Target, a DUF2314 domain-containing protein from Hymenobacter: MRYCLCLLLAAFLATPVLGQQPVPASIAALVGQLEQNADEKLPEAPLKEARRTFAQTRQRYSRGLPPGSQLYLTAQILNEAAVPEPVVVRVASWEAGRVVGHIVRLHSDGTSVAAAPAEFEEAAVLDWALLRPNGSEEGNHLGKFLELEERLAALSDH

Starting design, an 83-residue minibinder: QNEKEEMIEALRSLKRLLFQPSRKDDAEVKQEIIKMLKKLAKKLSESGNDELNEDLKEVVELFIEYLKFDEEEEEEEEKEKKQ

Here is the predicted structure of the unmutated complex.
């Protein structure tokens, strides 16, 4: 009797917290780049590629993503000053042309959080990024373009 | 010095091409570009360990990584359409 009670308590205490998946490094990097360049015009080339593939991505979401997959959308949303601002949103639902999710923000210590709620029309979407549980990434056209641009600019400053 | 500046400018032009819509015949062009980038990375490794050569090599390797990812996506789509 005493071993059964101790085993039950140990099982609860030893049960790992089912973790929320952290924001992937590629998404955190994109958020940082958007925050650093908030007043700059976004490059058109990656946005064209995102538009080309958007309908396929929407269909994949509606059919159901594999467990552990995360979908992020970059969308232009009005901020408190009624000015359009590109933000990265972790998608919670996407139905009837409306997206609901949480805005990804970076803390000053380098950690990232998808906590602030957001709701927007899919017409506001600029880019998409699908992250699989094995760590592979599809899309993130804007993030890939900006990473390459930053790296090439650093070479030119040598 | 001028050769490295020309390589940087060529990589800027290649960056813009990475994000153009793909066609089936573009996969062979991407494979040839990957071969050229691998040769460049090897040449940069053989040129020594100065800071600019290492940084340039890292950027070249990042281009290769992004080109390979796009190539795999196109192959998977073609297989699905053929079924």
């Amino acid at each position: 009797m005493r071993y059964c009670l101790c085993l039950l308590l140990a099982a609860f205490l030893a049960t790992p917290v089912l973790g929320q998946q952290p924001v992937p490094a590629s998404i955190a990097a994109l958020v940082g780049q958007l925050e650093q360049n908030a007043d700059e015009k976004l490059p058109e080339a990656p946005l064209k590629e995102a538009r080309r593939t958007f309908a396929q991505t929407r269909q994949r979401y509606s059919r159901g993503l594999p467990p552990g997959s995360q979908l992020y959308l970059t969308a232009q949303i009005l901020n408190e000053a009624a000015v359009p601002e590109p933000v990265v949103v972790r998608v919670a639902s996407w139905e009837a042309g409306r997206v609901v999710g949480h805005i990804v923000r970076l803390h000053s210590d380098g950690t990232s959080v998808a906590a602030a709620p957001a709701e927007f029309e899919e017409a506001a979407v600029l880019d998409w990024a699908l992250l699989r549980p094995n760590g592979s990434e599809e899309g993130n056209h804007l993030g890939k373009f900006l990473e390459l641009e930053e790296r090439l600019a650093a070479l030119s400053d040598h | 010095q001028n050769e490295k500046e020309e390589m940087i400018e060529a990589l800027r032009s290649l960056k813009r091409l990475l994000f153009q819509p793909s066609r089936k015949d573009d996969a062979e062009v991407k494979q040839e570009i990957i071969k050229m980038l691998k040769k460049l990375a090897k040449k940069l490794s053989e040129s020594g360990n100065d800071e600019l050569n290492e940084d340039l090599k890292e950027v070249v390797e990042l281009f290769i990584e992004y080109l390979k990812f796009d190539e795999e996506e196109e192959e998977e789509e073609e297989k699905e359409k053929k079924q």

All structures and binding effects here are model predictions, and experiments might show something different.

For the binder in complex with the target, Leu11 to Ala is predicted to reduce affinity. Leu11, in the binder's first helix, packs against target Leu152, and the mutant has no reliable pose. Alanine is probably too short to maintain this hydrophobic contact. The starting design remains the current lead.

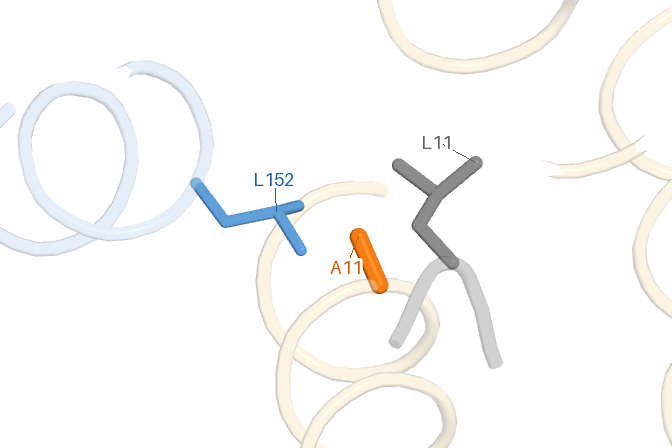
Leu11 to Ala beside target Leu152, with the old side chain gray, the new one orange and the target's residues blue. Here and below, any dashes link polar atoms that lie close in one sampled model; some don't hold up in repeat predictions, and the text doesn't count them.

Judged against the current lead, the Glu58 to Arg mutant has a looser predicted hold. Glu58, in the binder's third helix, forms a salt bridge with target Arg151. The mutant cannot be placed with confidence, plausibly because attraction gives way to repulsion between positive charges.

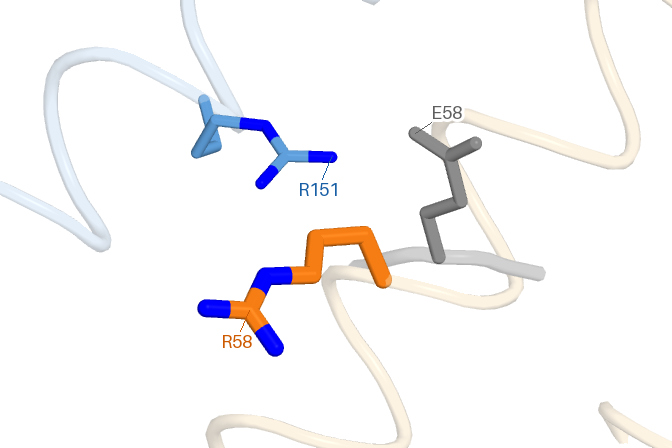
Glu58 to Arg, laid onto the earlier design's pose, with target Arg151.

Carrying Leu52 to Pro, the binder is expected to interact more weakly than the current lead. Leu52, in the third helix, rests against His158, the target's terminal residue. The mutant's placement is uncertain. Proline has less reach and lacks a backbone amide hydrogen, so it may disturb both contact and helix.

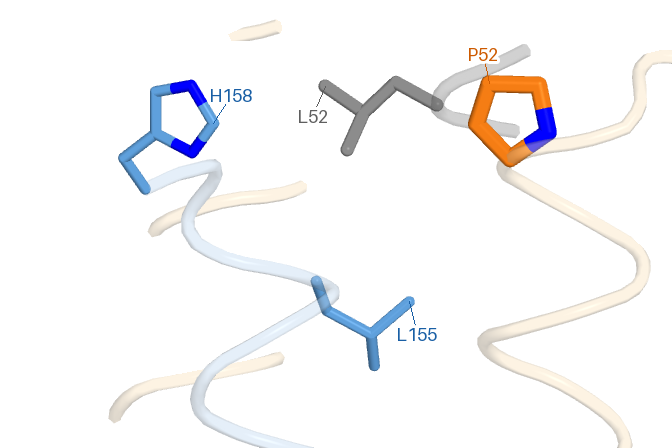
Leu52 to Pro near target Leu155 and His158.

Changing Leu11 to Pro destabilizes the modelled complex. No dependable pose emerges to replace the packing on target Leu152. Like alanine, proline removes much of leucine's hydrophobic surface, and it may also bend the first helix.

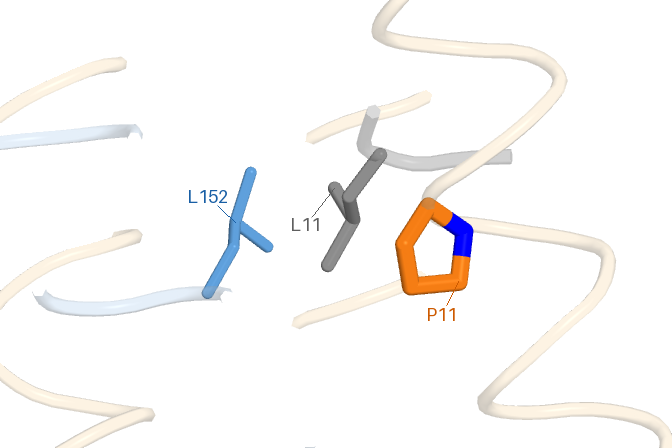
Leu11 to Pro, overlaid on the earlier design's pose, with target Leu152.

For Leu52 to Tyr, predicted affinity goes up. Tyrosine keeps the contact with target His158, adds packing on target Leu155 and hydrogen bonds to that leucine's backbone, while binder Glu51 loses touch with His158. A larger ring with a polar group seems to suit this end of the target helix. This mutant becomes the current lead.

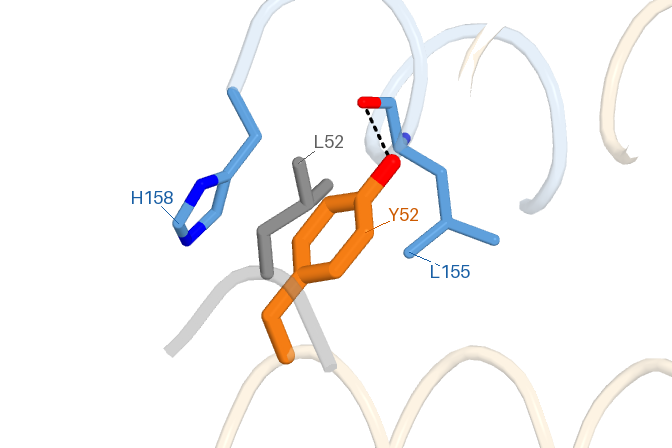
Leu52 to Tyr with target Leu155 and His158.

Asp70 to Gln is computed to enhance affinity. In the third helix, Asp70 only grazes target Lys144, and glutamine finds no lasting partner. Binder Val59 also loses its packing on target Leu152. The contacts do not explain the gain, though glutamine generally suits helices better than aspartate. The mutation is kept.

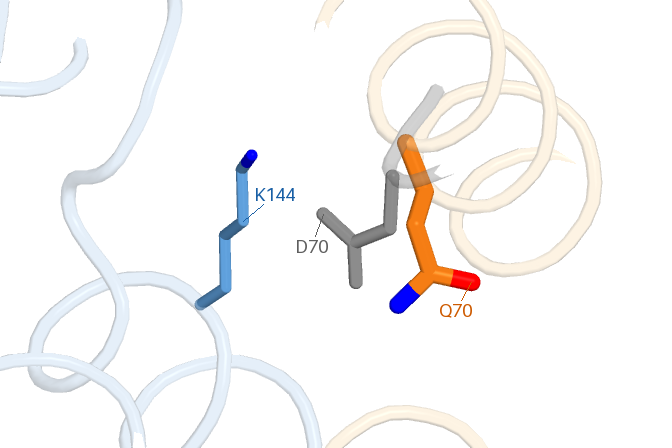
Asp70 to Gln near target Lys144.

Against the current lead, Asp55 to Lys gives a firmer predicted hold. Both side chains merely brush target Leu155 from the third helix, so no new contact accounts for the result. Lysine's greater helix propensity, or its charge on an acidic binder, might help. This mutation also carries forward.

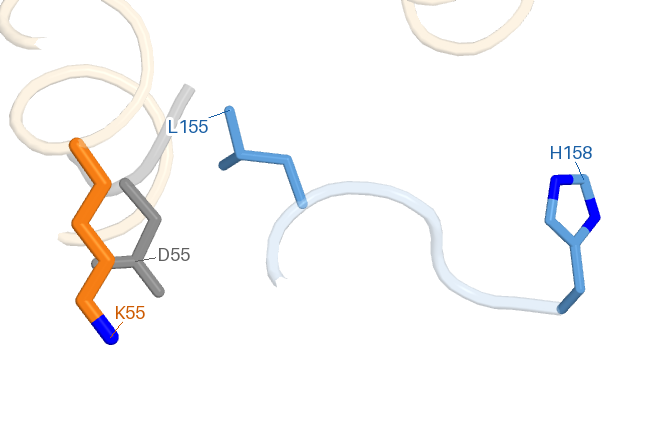
Asp55 to Lys near target Leu155 and His158.

With Tyr66 to Asp, the modelled interaction is far weaker than the current lead's. Tyr66, in the third helix, lies against target Lys144 and Leu148, whereas the mutant has no trustworthy pose. A short, charged side chain probably cannot replace the ring's broad packing surface, even with a lysine nearby.

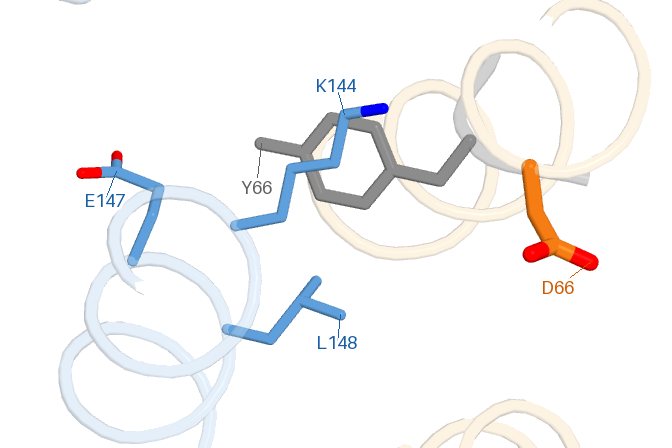
Tyr66 to Asp, laid onto the earlier design's pose, with target Lys144, Glu147 and Leu148.

Together, Ile8 to Trp, Phe63 to Met and Tyr66 to Glu are predicted to destabilize the complex greatly. In the current lead, Ile8 of the first helix contacts target Leu155, Phe63 of the third contacts target Leu148 and Leu152, and Tyr66 covers target Lys144 and Leu148. The mutant's pose is unresolved. Another acid at position 66 is suspect, but the three effects cannot be separated.

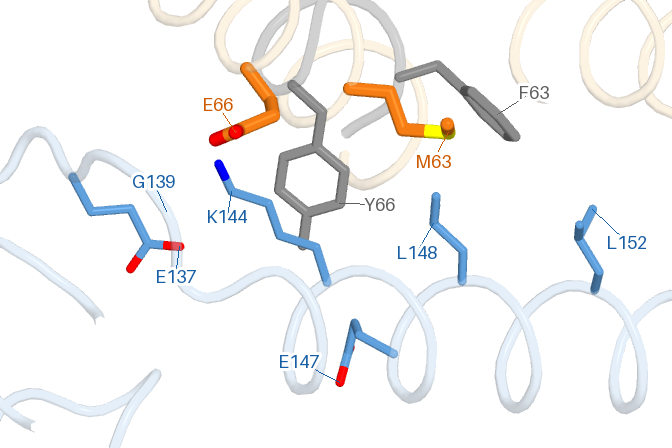
Tyr66 to Glu and Phe63 to Met, overlaid on the earlier design's pose, with target residues including Lys144, Leu148 and Leu152.

For Lys15 to Val, Ser22 to Glu and Phe69 to Thr combined, predicted affinity goes down. Val15 retains lysine's packing from the first helix on target Phe145 and Leu148. Loop position 22 has no persistent target contact either way. In the third helix, Phe69 packs on target Glu137, while threonine only skims Glu137 and Lys144. Binder Arg12 loses its hydrogen bond to target Ser156, and binder Val59 its packing on target Leu155. These losses may matter, but no single mutation can be blamed.

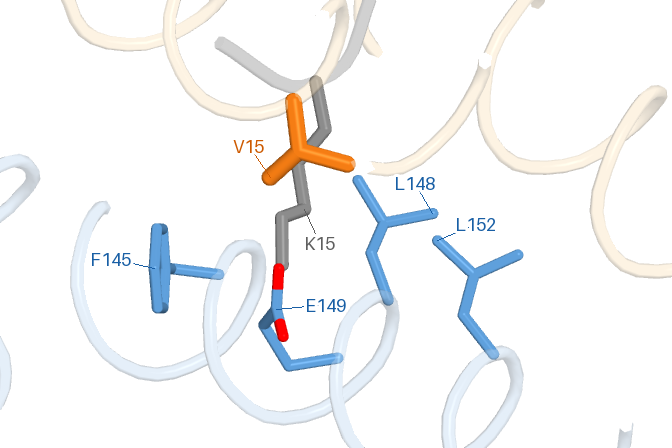
Lys15 to Val with target Phe145, Leu148, Glu149 and Leu152.

Glu73 to Tyr sharply reduces computed affinity. From the third helix, Glu73 packs on target Glu138 and hydrogen bonds to the backbone of target Gly139. Tyrosine instead packs on target Thr53 and Trp128, hydrogen bonding to Gln56 and the Thr53 backbone. Meanwhile, binder Tyr66 loses target Leu148. The new contacts apparently fail to repay those given up.

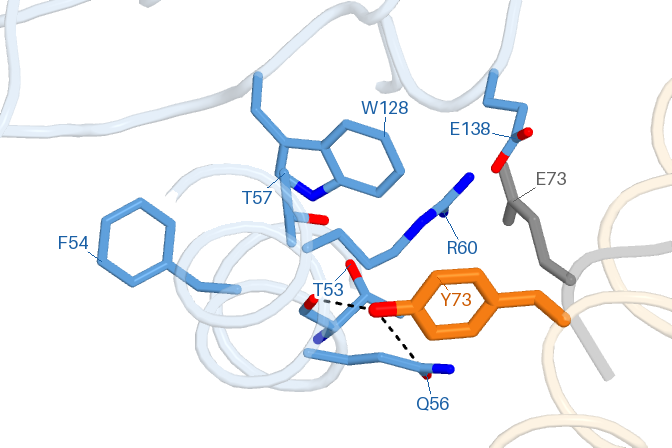
Glu73 to Tyr among target residues including Thr53, Gln56, Trp128 and Glu138.

Compared with the current lead, the Glu58 to Leu mutant's predicted hold is much looser. Leucine cannot form the salt bridge with target Arg151, and no convincing pose is found. Since neutral and positive replacements both lose ground, the negative charge itself is likely what counts.

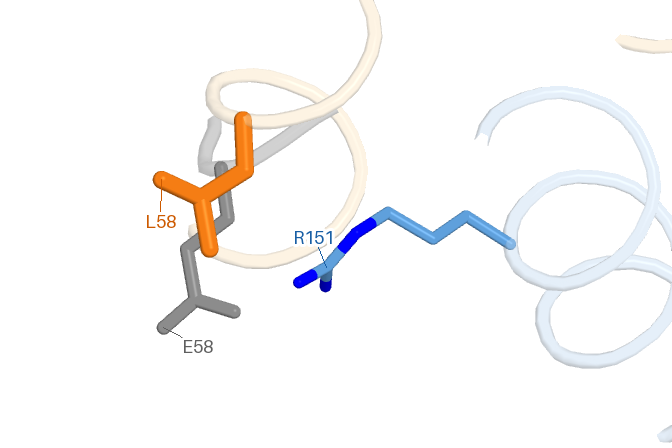
Glu58 to Leu beside target Arg151.

Carrying Phe19 to Asn, the binder is expected to interact far more weakly than the current lead. Phe19, in the first helix, nestles against target Pro46, His141, Lys144 and Phe145. Asparagine touches target Pro43 and Phe145 and hydrogen bonds to the backbone of Glu44 and Ala45. The binder shifts: its Lys15 gains target Glu149 and Leu152, its Tyr66 gains target Phe145, and its Glu73 loses the bond to target Gly139. A small amide seems a poor substitute for an aromatic anchor.

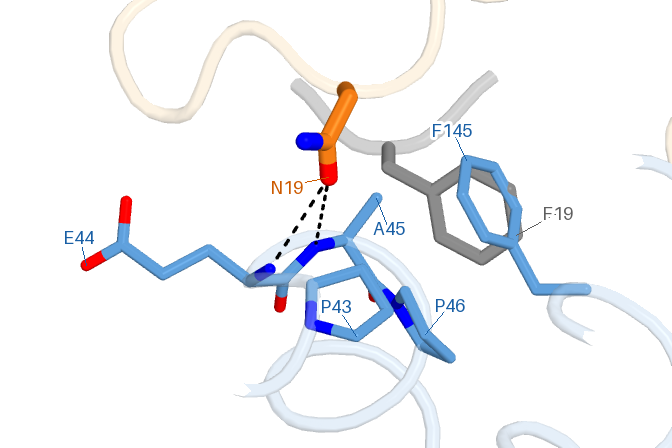
Phe19 to Asn, with the old binder laid onto the new pose, beside target Pro43, Glu44, Ala45, Pro46 and Phe145.

Leu56 to Tyr strongly destabilizes the modelled complex. Leu56, in the third helix, packs on target Leu155, and the mutant has no well-defined pose. This leucine pairing may leave too little room for a rigid ring and its hydroxyl.

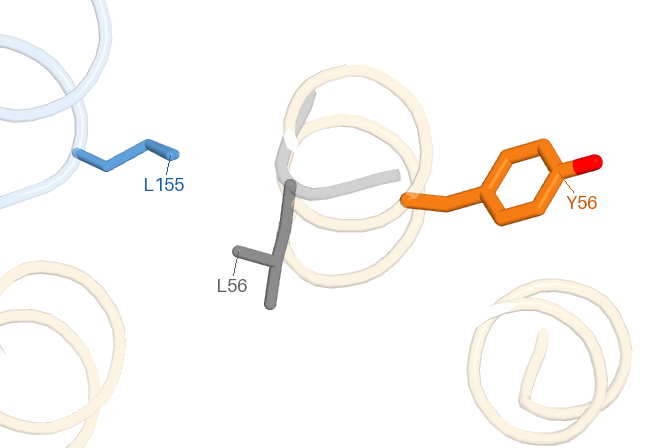
Leu56 to Tyr, laid onto the earlier design's pose, with target Leu155.

For Leu62 to Tyr, predicted affinity drops steeply. Leu62, also in the third helix, sits against target Leu148 and Arg151. The mutant cannot be positioned reliably, perhaps because tyrosine crowds the interface next to the salt bridge made by binder Glu58.

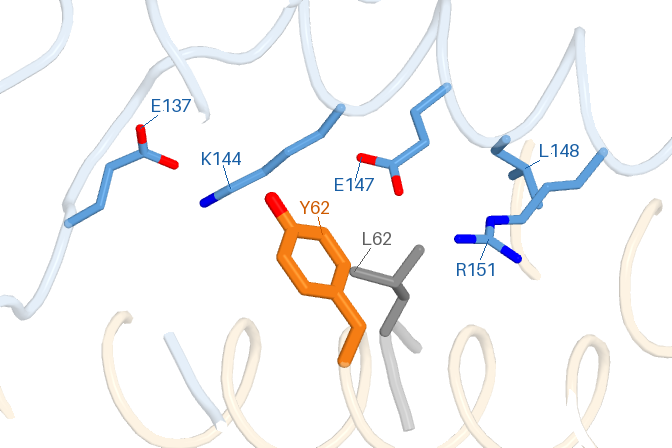
Leu62 to Tyr among target residues including Glu147, Leu148 and Arg151.

In the complex, Tyr52 to Trp is predicted to enhance affinity. In the current lead, Tyr52 now shows only packing on target Leu155. Tryptophan keeps this and restores both the His158 contact and the hydrogen bond to the Leu155 backbone, presumably through its broader ring and indole NH. Binder Ile8, Glu51 and Leu62 also gain contacts with target Ser156, His158 and Glu147, respectively. This mutant takes over as the current lead.

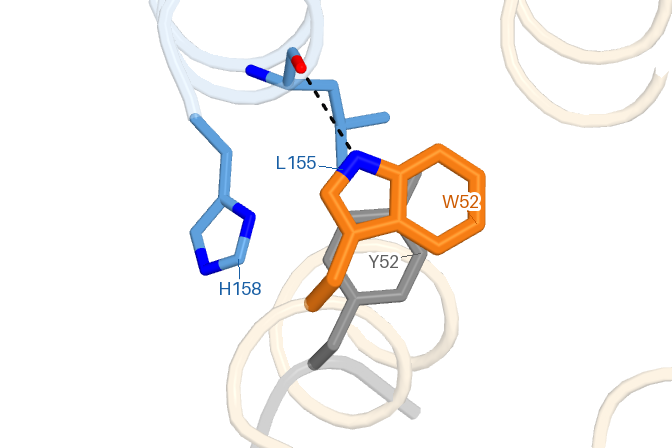
Tyr52 to Trp with target Leu155 and His158.

Judged against the current lead, the mutant combining Asp26 to Ala, Val59 to Thr and Phe69 to Thr has a firmer predicted hold. Position 26, in the second helix, has no stable target contact before or after. In the third helix, Thr59 preserves the similarly shaped valine's packing on target Arg151 and Leu155. Thr69 trades packing on target Ser136 and Glu137 for glancing contacts with Glu137, Glu138 and Lys144, and binder Glu80 gains packing on target Gln56. The contacts offer no clear explanation, and Phe69 to Thr also appears in the earlier combination that loses ground. All three are kept, with none singled out for credit.

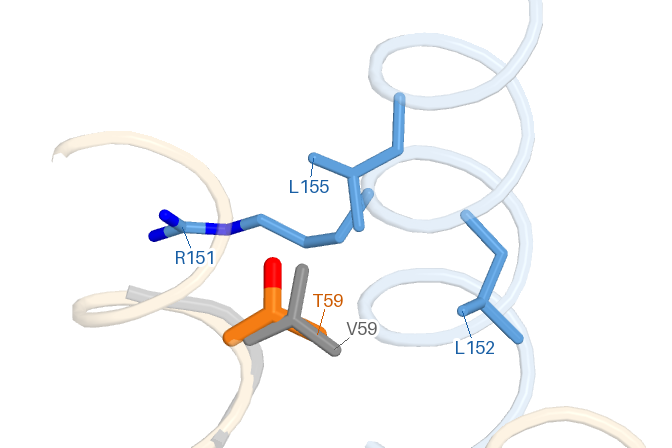
Val59 to Thr with target Arg151, Leu152 and Leu155.

This mutant is the best design overall, with a confidently modelled interface and predicted binding far better than the starting design's. It carries Asp26 to Ala, Leu52 to Trp (by way of Tyr), Asp55 to Lys, Val59 to Thr, Phe69 to Thr and Asp70 to Gln.

Final design: QNEKEEMIEALRSLKRLLFQPSRKDAAEVKQEIIKMLKKLAKKLSESGNDEWNEKLKETVELFIEYLKTQEEEEEEEEKEKKQ

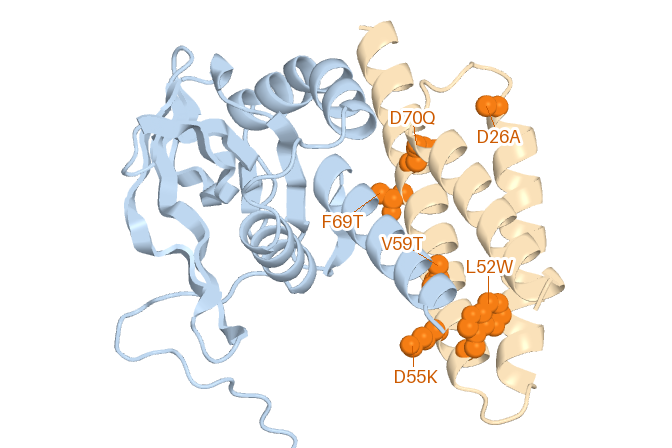
The whole final complex, with the target pale blue, the binder pale orange and side chains that differ from the start as orange spheres.

The predictions favor a binder that covers the hydrophobic face of the target helix bearing Phe145, Leu148, Leu152 and Leu155. On the binder, that means leucines at 11, 56 and 62 and aromatic rings at 19 and 66, supported by Ile8 and Phe63, which are never varied alone. Position 52 rewards a large aromatic that can hydrogen bond near the target's C-terminus, with tryptophan the best of those tried.

Around this core, the models favor an acid at binder position 58 facing target Arg151, and glutamate over tyrosine at 73 beside target Gly139. Glutamine at 70 and lysine at 55 do better than aspartate, for reasons the contacts leave open. The final model also joins binder Arg12 to target Ser156 by a hydrogen bond, and binder Lys15, Glu77 and Glu80 to target Glu149, Arg52 and Arg63 by salt bridges, though their individual worth is untested. The predictions argue against proline at binder positions 11 and 52, shrinking Leu11, small polar replacements for Phe19 or Tyr66, tyrosine at 56 or 62, and removing the negative charge at 58.